Target, a small GTP-binding protein domain from Tubulinosematidae: MGNIITQLRKPRKIVVLGLQNAGKSTIIQLLKHKYMSVKMLPINPTKGLLVSGLKVNKKNYVLWEMGGYEEIRPFYHCYCLGLSGMIFVIDGSDKNKNNNSIKLLSEVLQDSIIDKCVLLILIHKNIDEDDYTNLKEKVDELLKNRIYNIFHTDIEKEESIINAFDWMNSKIK

Starting design, a 70-residue minibinder: PSRRQKRANKKLLKYIFKRVSKIAREGGEVHVDIPPRFSKNEDFMEAFVRMIDRIVDGSDKDMNVVIRFL

In silico complex, binder last:
């Protein structure tokens, strides 16, 4: 029998994507606030890259939030190396951009680097039920052969974000 | 890429390594600005991302690494 390795478990890597201003940074700060008692501070939108630690009970995560997909597109493989999951955030309150969000999600899915990862789709902010149903149907079709779930979230309803991440936490070992 | 660009890449990566490694060991927040000649350089960005990935893999601290592409 070989060596017994007693070293720290690597954090589970989560990539957070979505169009600019979809609410990615605020969601991350809320997660850190609720799970780690980190103080909520005013948030500037991420324009580049934010790499954040998050501990949920005994699981360590590192969240890589990307501010703009076009700037990171050439390096997407590097950002996603070893990834366990992806959080994709869609601004539900901006109906004019829903098609662009679906197009971005479709583009990201063409790359095999995420074939095995757990996908958490957040339809974030206020959205009426007909628009939500239509958007969810489009996402369901894109992800039908993947490990995923879709949640409607709102920063004013903190439980909605916590419930969504609890699902992801239950799927990532 | 020129020899000067390669040396500049290594110098900036070393500076970033020191700052980010400190936060990975101690927790807290660090801000890193990357000028366009580096953020648009494929060799630099690949090395940068791999470096950050390795540093954070060794950490269990509450940390934020805030990177701005200028």
């Amino acid at each position: 029998m070989g060596n017994i390795i007693t070293q720290l478990r690597k954090p589970r890597k989560i990539v957070v994507l979505g169009l600019q201003n979809a609410g990615k940074s605020t969601i991350i700060q809320l997660l850190k606030h609720k799970y780690m008692s980190v103080k909520m501070l005013p948030i500037n939108p991420t324009k580049g890259l934010l790499v954040s630690g998050l501990k949920v009970n005994k699981k360590n995560y590192v969240l890589w939030e990307m501010g703009g997909y076009e700037e990171i597109r050439p390096f997407y493989h590097c950002y996603c190396l070893g990834l366990s999951g992806m959080i994709f955030v869609i601004d539900g309150s901006d109906k004019n951009k829903n098609n662009n969000s679906i197009k971005l999600l479709s583009e990201v899915l063409q790359d095999s680097i995420i074939d095995k990862c757990v996908l958490l789709i957040l339809i974030h902010k206020n959205i009426d039920e007909d628009d939500y149903t239509n958007l969810k149907e489009k996402v369901d079709e894109l992800l039908k052969n993947r490990i995923y779930n879709i949640f409607h979230t709102d920063i004013e309803k903190e439980e909605s974000i916590i419930n969504a991440f609890d699902w992801m936490n239950s799927k990532i070992k | 890429p020129s020899r000067r660009q390669k040396r500049a890449n290594k110098k900036l990566l070393k500076y970033i390594f020191k700052r980010v490694s400190k936060i990975a060991r101690e927790g807290g927040e660090v801000h890193v600005d990357i000028p366009p000649r580096f953020s648009k350089n494929e060799d630099f960005m690949e090395a940068f991302v791999r470096m950050i990935d390795r540093i954070v893999d060794g950490s269990d601290k509450d940390m934020n690494v805030v990177i701005r592409f200028l």

The site comprises a target strand running from Leu49 to Gly53, the neighboring strand residues Val62 and Trp64, and a helical patch of Phe75, Cys78 and Tyr79. The binder's second strand pairs with the first of these through backbone hydrogen bonds from positions 63, 65 and 67. Its third helix lays Met45, Val49, Ile52 and Val56 across the largely nonpolar surface alongside, while its Asp53, Asp57 and Asp62 form salt bridges with target Lys13, Lys10 and Lys32, respectively. All structures and effects on binding described here are computed, not measured.

Met63→Val, in the binder's second strand, is predicted to bind better than the starting design. Both residues make the same backbone hydrogen bond with target Gly53, so the substitution adds no direct contact. The changes appear in the third helix, where Met45 moves from target Phe75 to Cys78 and Tyr79, and Glu46 moves from target Cys78 to Leu81. Removing a long, flexible side chain may let the binder settle differently, although the contacts do not establish this. Val63 is carried forward.

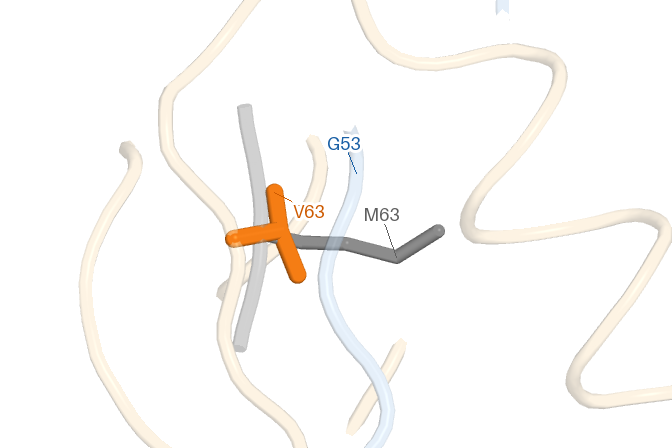
Met63→Val beside target Gly53, with the old side chain in gray, the new one in orange and target residues in blue. Only one of the repeated predictions is pictured each time, with dashes for its possible hydrogen bonds; the discussion ignores those that don't recur across predictions.

Asp60→Glu, in the loop after the third helix, is strongly disfavored relative to the best design so far. Asp60 only brushes target Lys55, whereas the longer glutamate lies against target Leu8. Nearby, binder Asp57 loses a salt bridge with target Arg9 and a backbone hydrogen bond to target Asn60, and binder Met45 leaves target Cys78. Since the charge is unchanged, the penalty may reflect these surrounding losses in this particular design. Asp60 is retained.

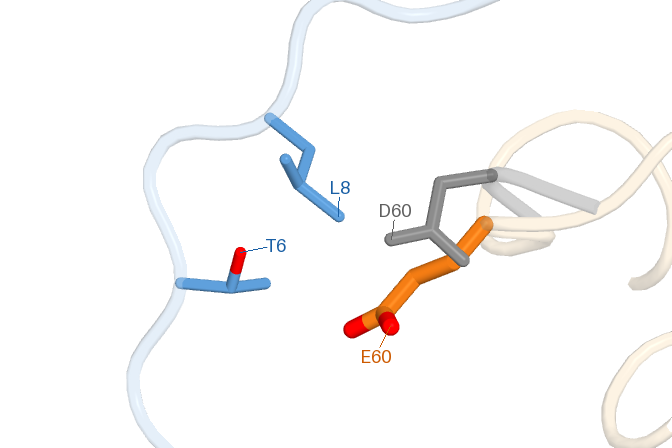
Asp60→Glu with target Thr6 and Leu8, the old binder superimposed on the new arrangement.

Gly58→Glu, at the end of the third helix, is also predicted to bind much worse. Neither residue has a persistent contact with the target, yet the binder shifts. Its Met45 returns from target Cys78 and Tyr79 to Phe75, and its Glu46 returns from target Leu81 to Cys78, undoing the rearrangement that accompanied Val63. The contacts do not reveal why a change at position 58 has this effect, and the substitution is dropped.

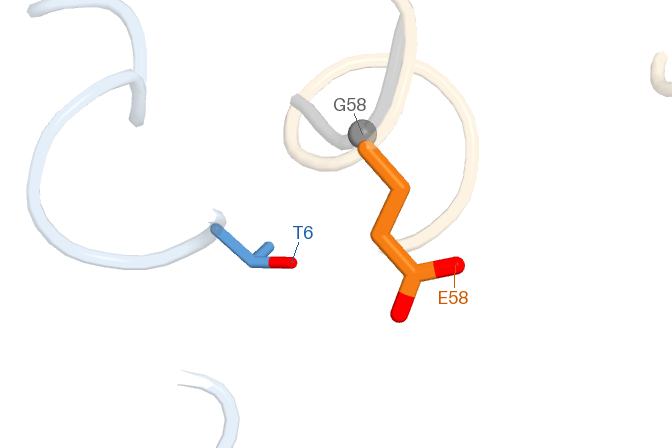
Gly58→Glu with target Thr6, the old binder overlaid on the new arrangement.

The double mutant Glu29→Val/Phe69→His is favored by the calculation. In the first strand, Glu29 has no lasting target contact, while valine offers a nonpolar surface to target Ile43, which binder Asn64 now also touches. At the end of the second strand, Phe69 rests against target Leu49, Ile72 and Tyr79. Histidine instead meets target Phe75 and Tyr79 and hydrogen bonds to the latter, as a ring with polar nitrogens can. The gain comes despite the loss of hydrogen bonds from binder Val63 to target Gly53 and from binder Asn64 to target Ser52. Either substitution could be responsible, and both join Val63 in the best design so far.

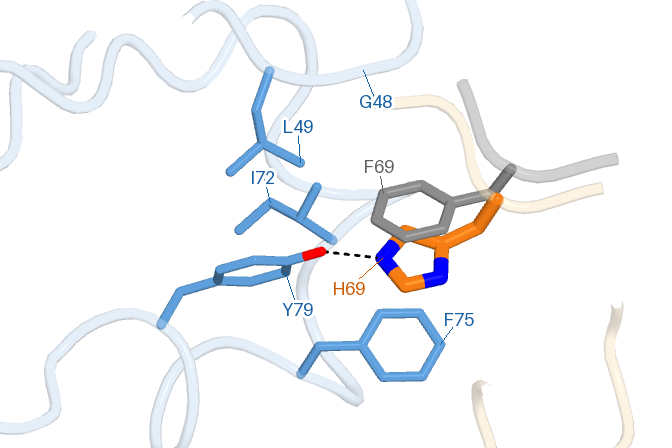
Phe69→His among target Gly48, Leu49, Ile72, Phe75 and Tyr79.

Val63→Ala leaves predicted binding essentially unchanged. Valine now only grazes target Val51, Ser52 and Gly53, and alanine does the same. The earlier advantage of valine may therefore owe more to the removal of methionine than to valine's branched shape. With nothing gained, Val63 stays.

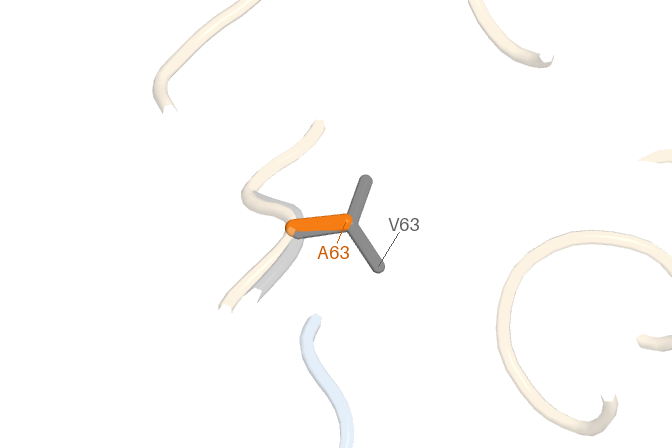
Val63→Ala, with no target residue near enough to be drawn.

Asp53→Trp/Val66→Met is predicted to be tolerated, with no clear advantage. Asp53, in the third helix, forms a salt bridge with target Lys13 and a hydrogen bond to target Trp64. Tryptophan gives up both but spreads over target Pro11, Lys13, Val62, Trp64 and Gly82. In the second strand, methionine reaches target Leu50, which Val66 only skims, while neighboring binder Ile67 loses contact with target Trp64. Added nonpolar contact plausibly offsets the lost polar interactions. Neither substitution is adopted.

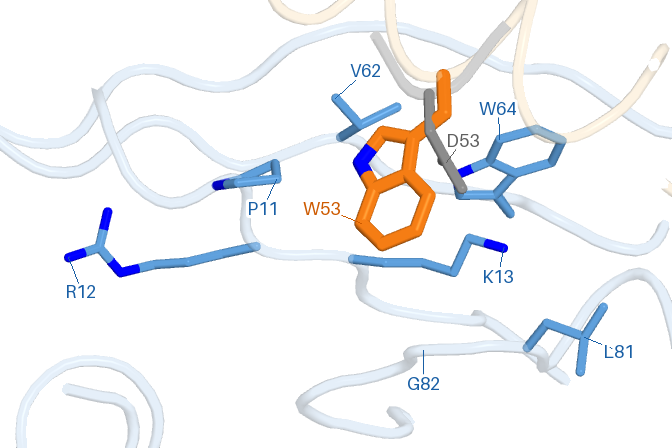
Asp53→Trp with target Pro11, Arg12, Lys13, Val62, Trp64, Leu81 and Gly82.

Glu46→Ile/Val65→Trp is a poorer predicted binder than the best design so far. Ile46 keeps only a faint version of the glutamate's contact with target Leu81. Val65 sits in the paired strand, with its backbone hydrogen bonded to target Val51. Tryptophan puts its side chain against that residue and bonds its backbone to target Leu49 instead. The binder moves, its Asp62 leaving target Val38 and its Asn64 leaving target Lys32 and Ile43. A bulky ring may force the strands out of register, though its effect is not isolated here. The pair is set aside.

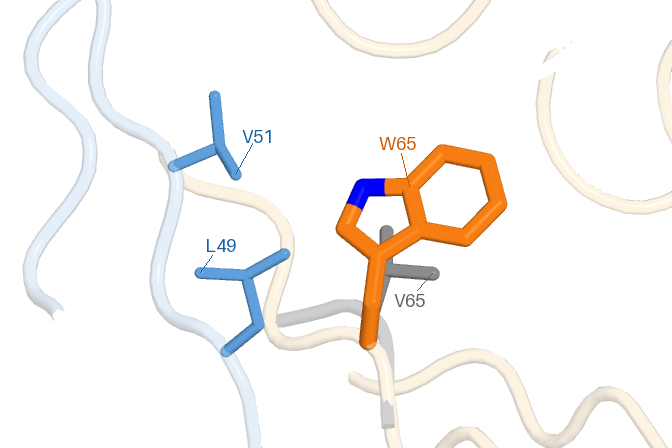
Val65→Trp with target Leu49 and Val51, the old binder superimposed on the new arrangement.

The calculation strongly disfavors Ser39→Met/Ile67→Lys. Position 39, in the second helix, touches target Phe75 with either side chain. Ile67, however, makes a backbone hydrogen bond with target Leu49 and nestles against Leu49 and Trp64, whereas lysine retains none of this and merely approaches target Lys47. The binder is displaced, and its Asp53 loses the salt bridge with target Lys13. Placing a charge on this hydrophobic surface is the likelier cause, although methionine may contribute. Both substitutions are discarded.

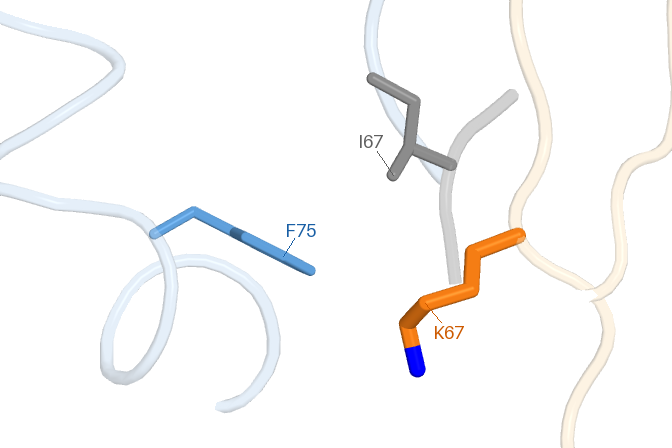
Ile67→Lys with target Phe75, the old binder overlaid on the new arrangement.

Glu46→Ala/Gly58→Glu is expected neither to help nor to hurt. Alanine reduces the contact with target Leu81 to a light touch on Leu81 and Cys78, and Glu58 again finds no stable partner. The large penalty seen earlier for Glu58 thus depends on context. Either Ala46 or the adopted Val29 and His69 could account for the difference. The best design so far is unchanged.

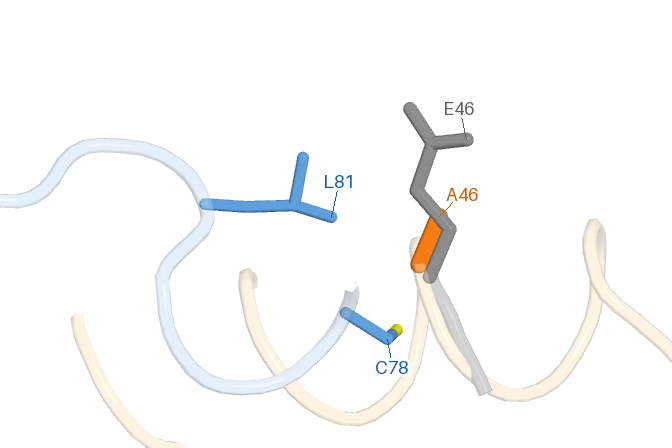
Glu46→Ala beside target Cys78 and Leu81.

Ile52→Leu/Asp53→Gln, in the middle of the third helix, is predicted to be damaging. Ile52 spans target Val51 and Trp64, but leucine reaches only Trp64. Glutamine stays against target Trp64 while losing the hydrogen bond to it and the salt bridge with target Lys13. The binder shifts, and its Val56 separates from target Ser52 and Val62. The salt bridge alone is an insufficient explanation, because the Trp53 mutant also lacks it. Glutamine may fail to replace it with broad contact, leucine may fit less well, or both. Neither is kept.

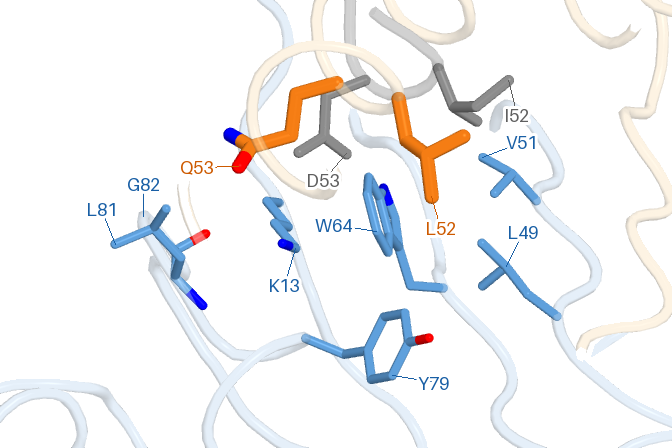
Ile52→Leu/Asp53→Gln with target Lys13, Leu49, Val51, Trp64, Tyr79, Leu81 and Gly82.

For Glu46→Met/Arg54→Leu, the calculation shows no real preference. Methionine contacts target Leu81 as glutamate does. Further along the third helix, Leu54 meets target Pro11, whereas arginine only brushes target Leu8. These nonpolar pairings are chemically reasonable but may be too peripheral to matter, and they are not carried forward.

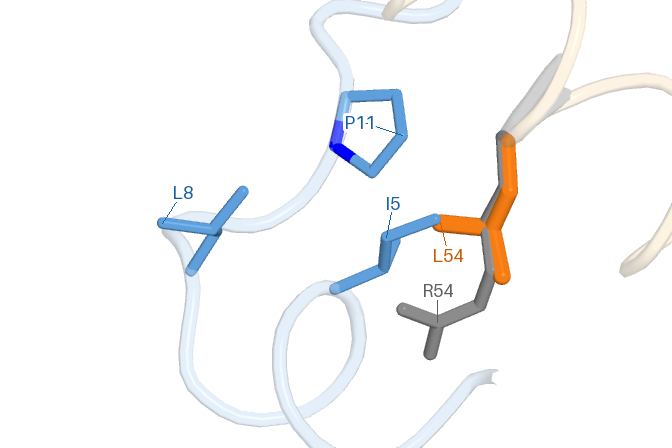
Arg54→Leu with target Ile5, Leu8 and Pro11.

Asp62→Gly, in the loop before the second strand, is predicted to be tolerated. Glycine loses the aspartate's salt bridge with target Lys32 and its contact with target Val38. Elsewhere, binder Met45 gains target Cys78 and binder Val56 gains target Val51. The salt bridge may contribute little, as is common for exposed ion pairs, or the new contacts may compensate. Asp62 remains in place.

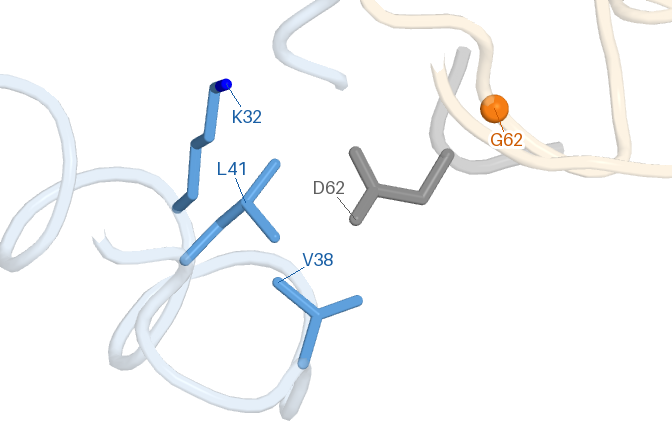
Asp62→Gly with target Lys32, Val38 and Leu41.

Val29→Tyr/Ile67→Phe is expected to hurt binding. Tyrosine loses the valine's contact with target Ile43. Phenylalanine preserves the backbone hydrogen bond with target Leu49, but its side chain lies against target Val51 in place of Leu49 and Trp64. Binder Val63 regains its hydrogen bond with target Gly53, while binder Val56 leaves target Ser52. Both rings seem to fit less well than the branched aliphatic residues they replace, though their effects cannot be separated. The mutant is not retained.

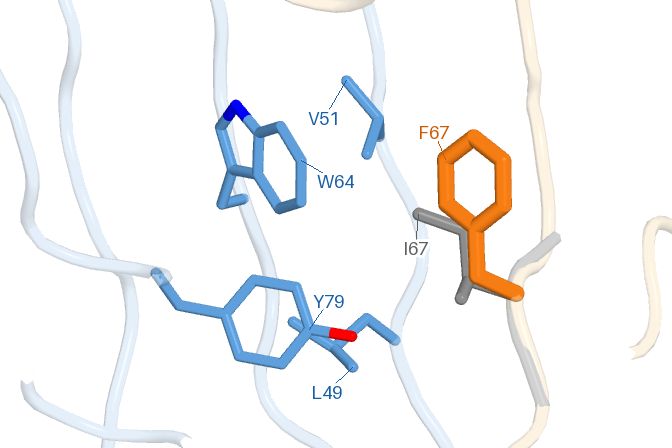
Ile67→Phe with target Leu49, Val51, Trp64 and Tyr79.

Glu46→Ile/Asp60→Thr is predicted to bind about as well as the best design so far, and does not replace it. Isoleucine maintains the contact with target Leu81, threonine gives up a marginal one with target Lys55, and binder Met45 gains target Cys78. The tolerance of Ile46 here suggests that Trp65 was the main liability in the earlier mutant containing both.

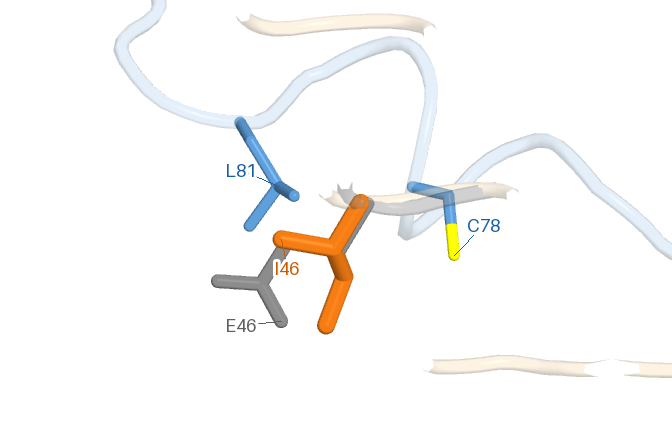
Glu46→Ile beside target Cys78 and Leu81.

Glu46→Ala/Asp60→Glu likewise makes no appreciable difference to predicted binding and is not adopted. Ala46 lightly touches target Cys78 and Leu81. Glu60 stays at the fringe of target Lys55, as aspartate does, rather than moving to target Leu8. Its earlier penalty, like that of Glu58, therefore appears specific to the design in which it was first introduced.

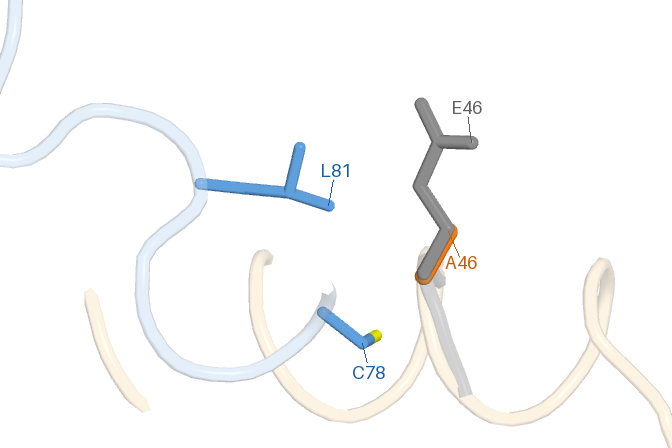
Glu46→Ala with target Cys78 and Leu81.

The best design overall carries Glu29→Val/Met63→Val/Phe69→His and is predicted to bind far better than the starting design, with a confidently modelled interface.

Its sequence is: PSRRQKRANKKLLKYIFKRVSKIAREGGVVHVDIPPRFSKNEDFMEAFVRMIDRIVDGSDKDVNVVIRHL

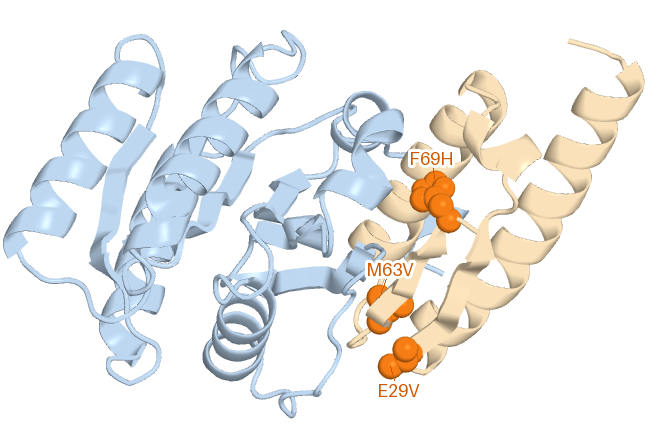
The final complex, with the target in pale blue, the binder in pale orange and the side chains that differ from the start as orange spheres.

The predictions favor a binder that pairs a strand with target Leu49 and Val51 and covers the adjacent hydrophobic surface with a helix. Binder Val65 and Ile67 anchor the strand, while Met45, Val49, Ile52 and Val56 present aliphatic side chains to a surface that includes target Val51, Val62, Trp64, Cys78 and Tyr79. Favored additions are a small residue at binder position 63 and, as a pair, a compact nonpolar residue at 29 facing target Ile43 and a hydrogen-bonding ring at 69 facing target Phe75 and Tyr79. Position 53 appears to accept either an acid that pairs with target Lys13 or a large aromatic residue that covers the same area.

Binder positions 46, 54, 62 and 66 accept the alternatives tried without predicted gain, while glutamate at 58 or 60 is tolerated in one context and strongly disfavored in another. The calculations, all from double mutants on these points, argue against bulky rings at 29, 65 and 67, a charge at 67, and Leu52 combined with Gln53.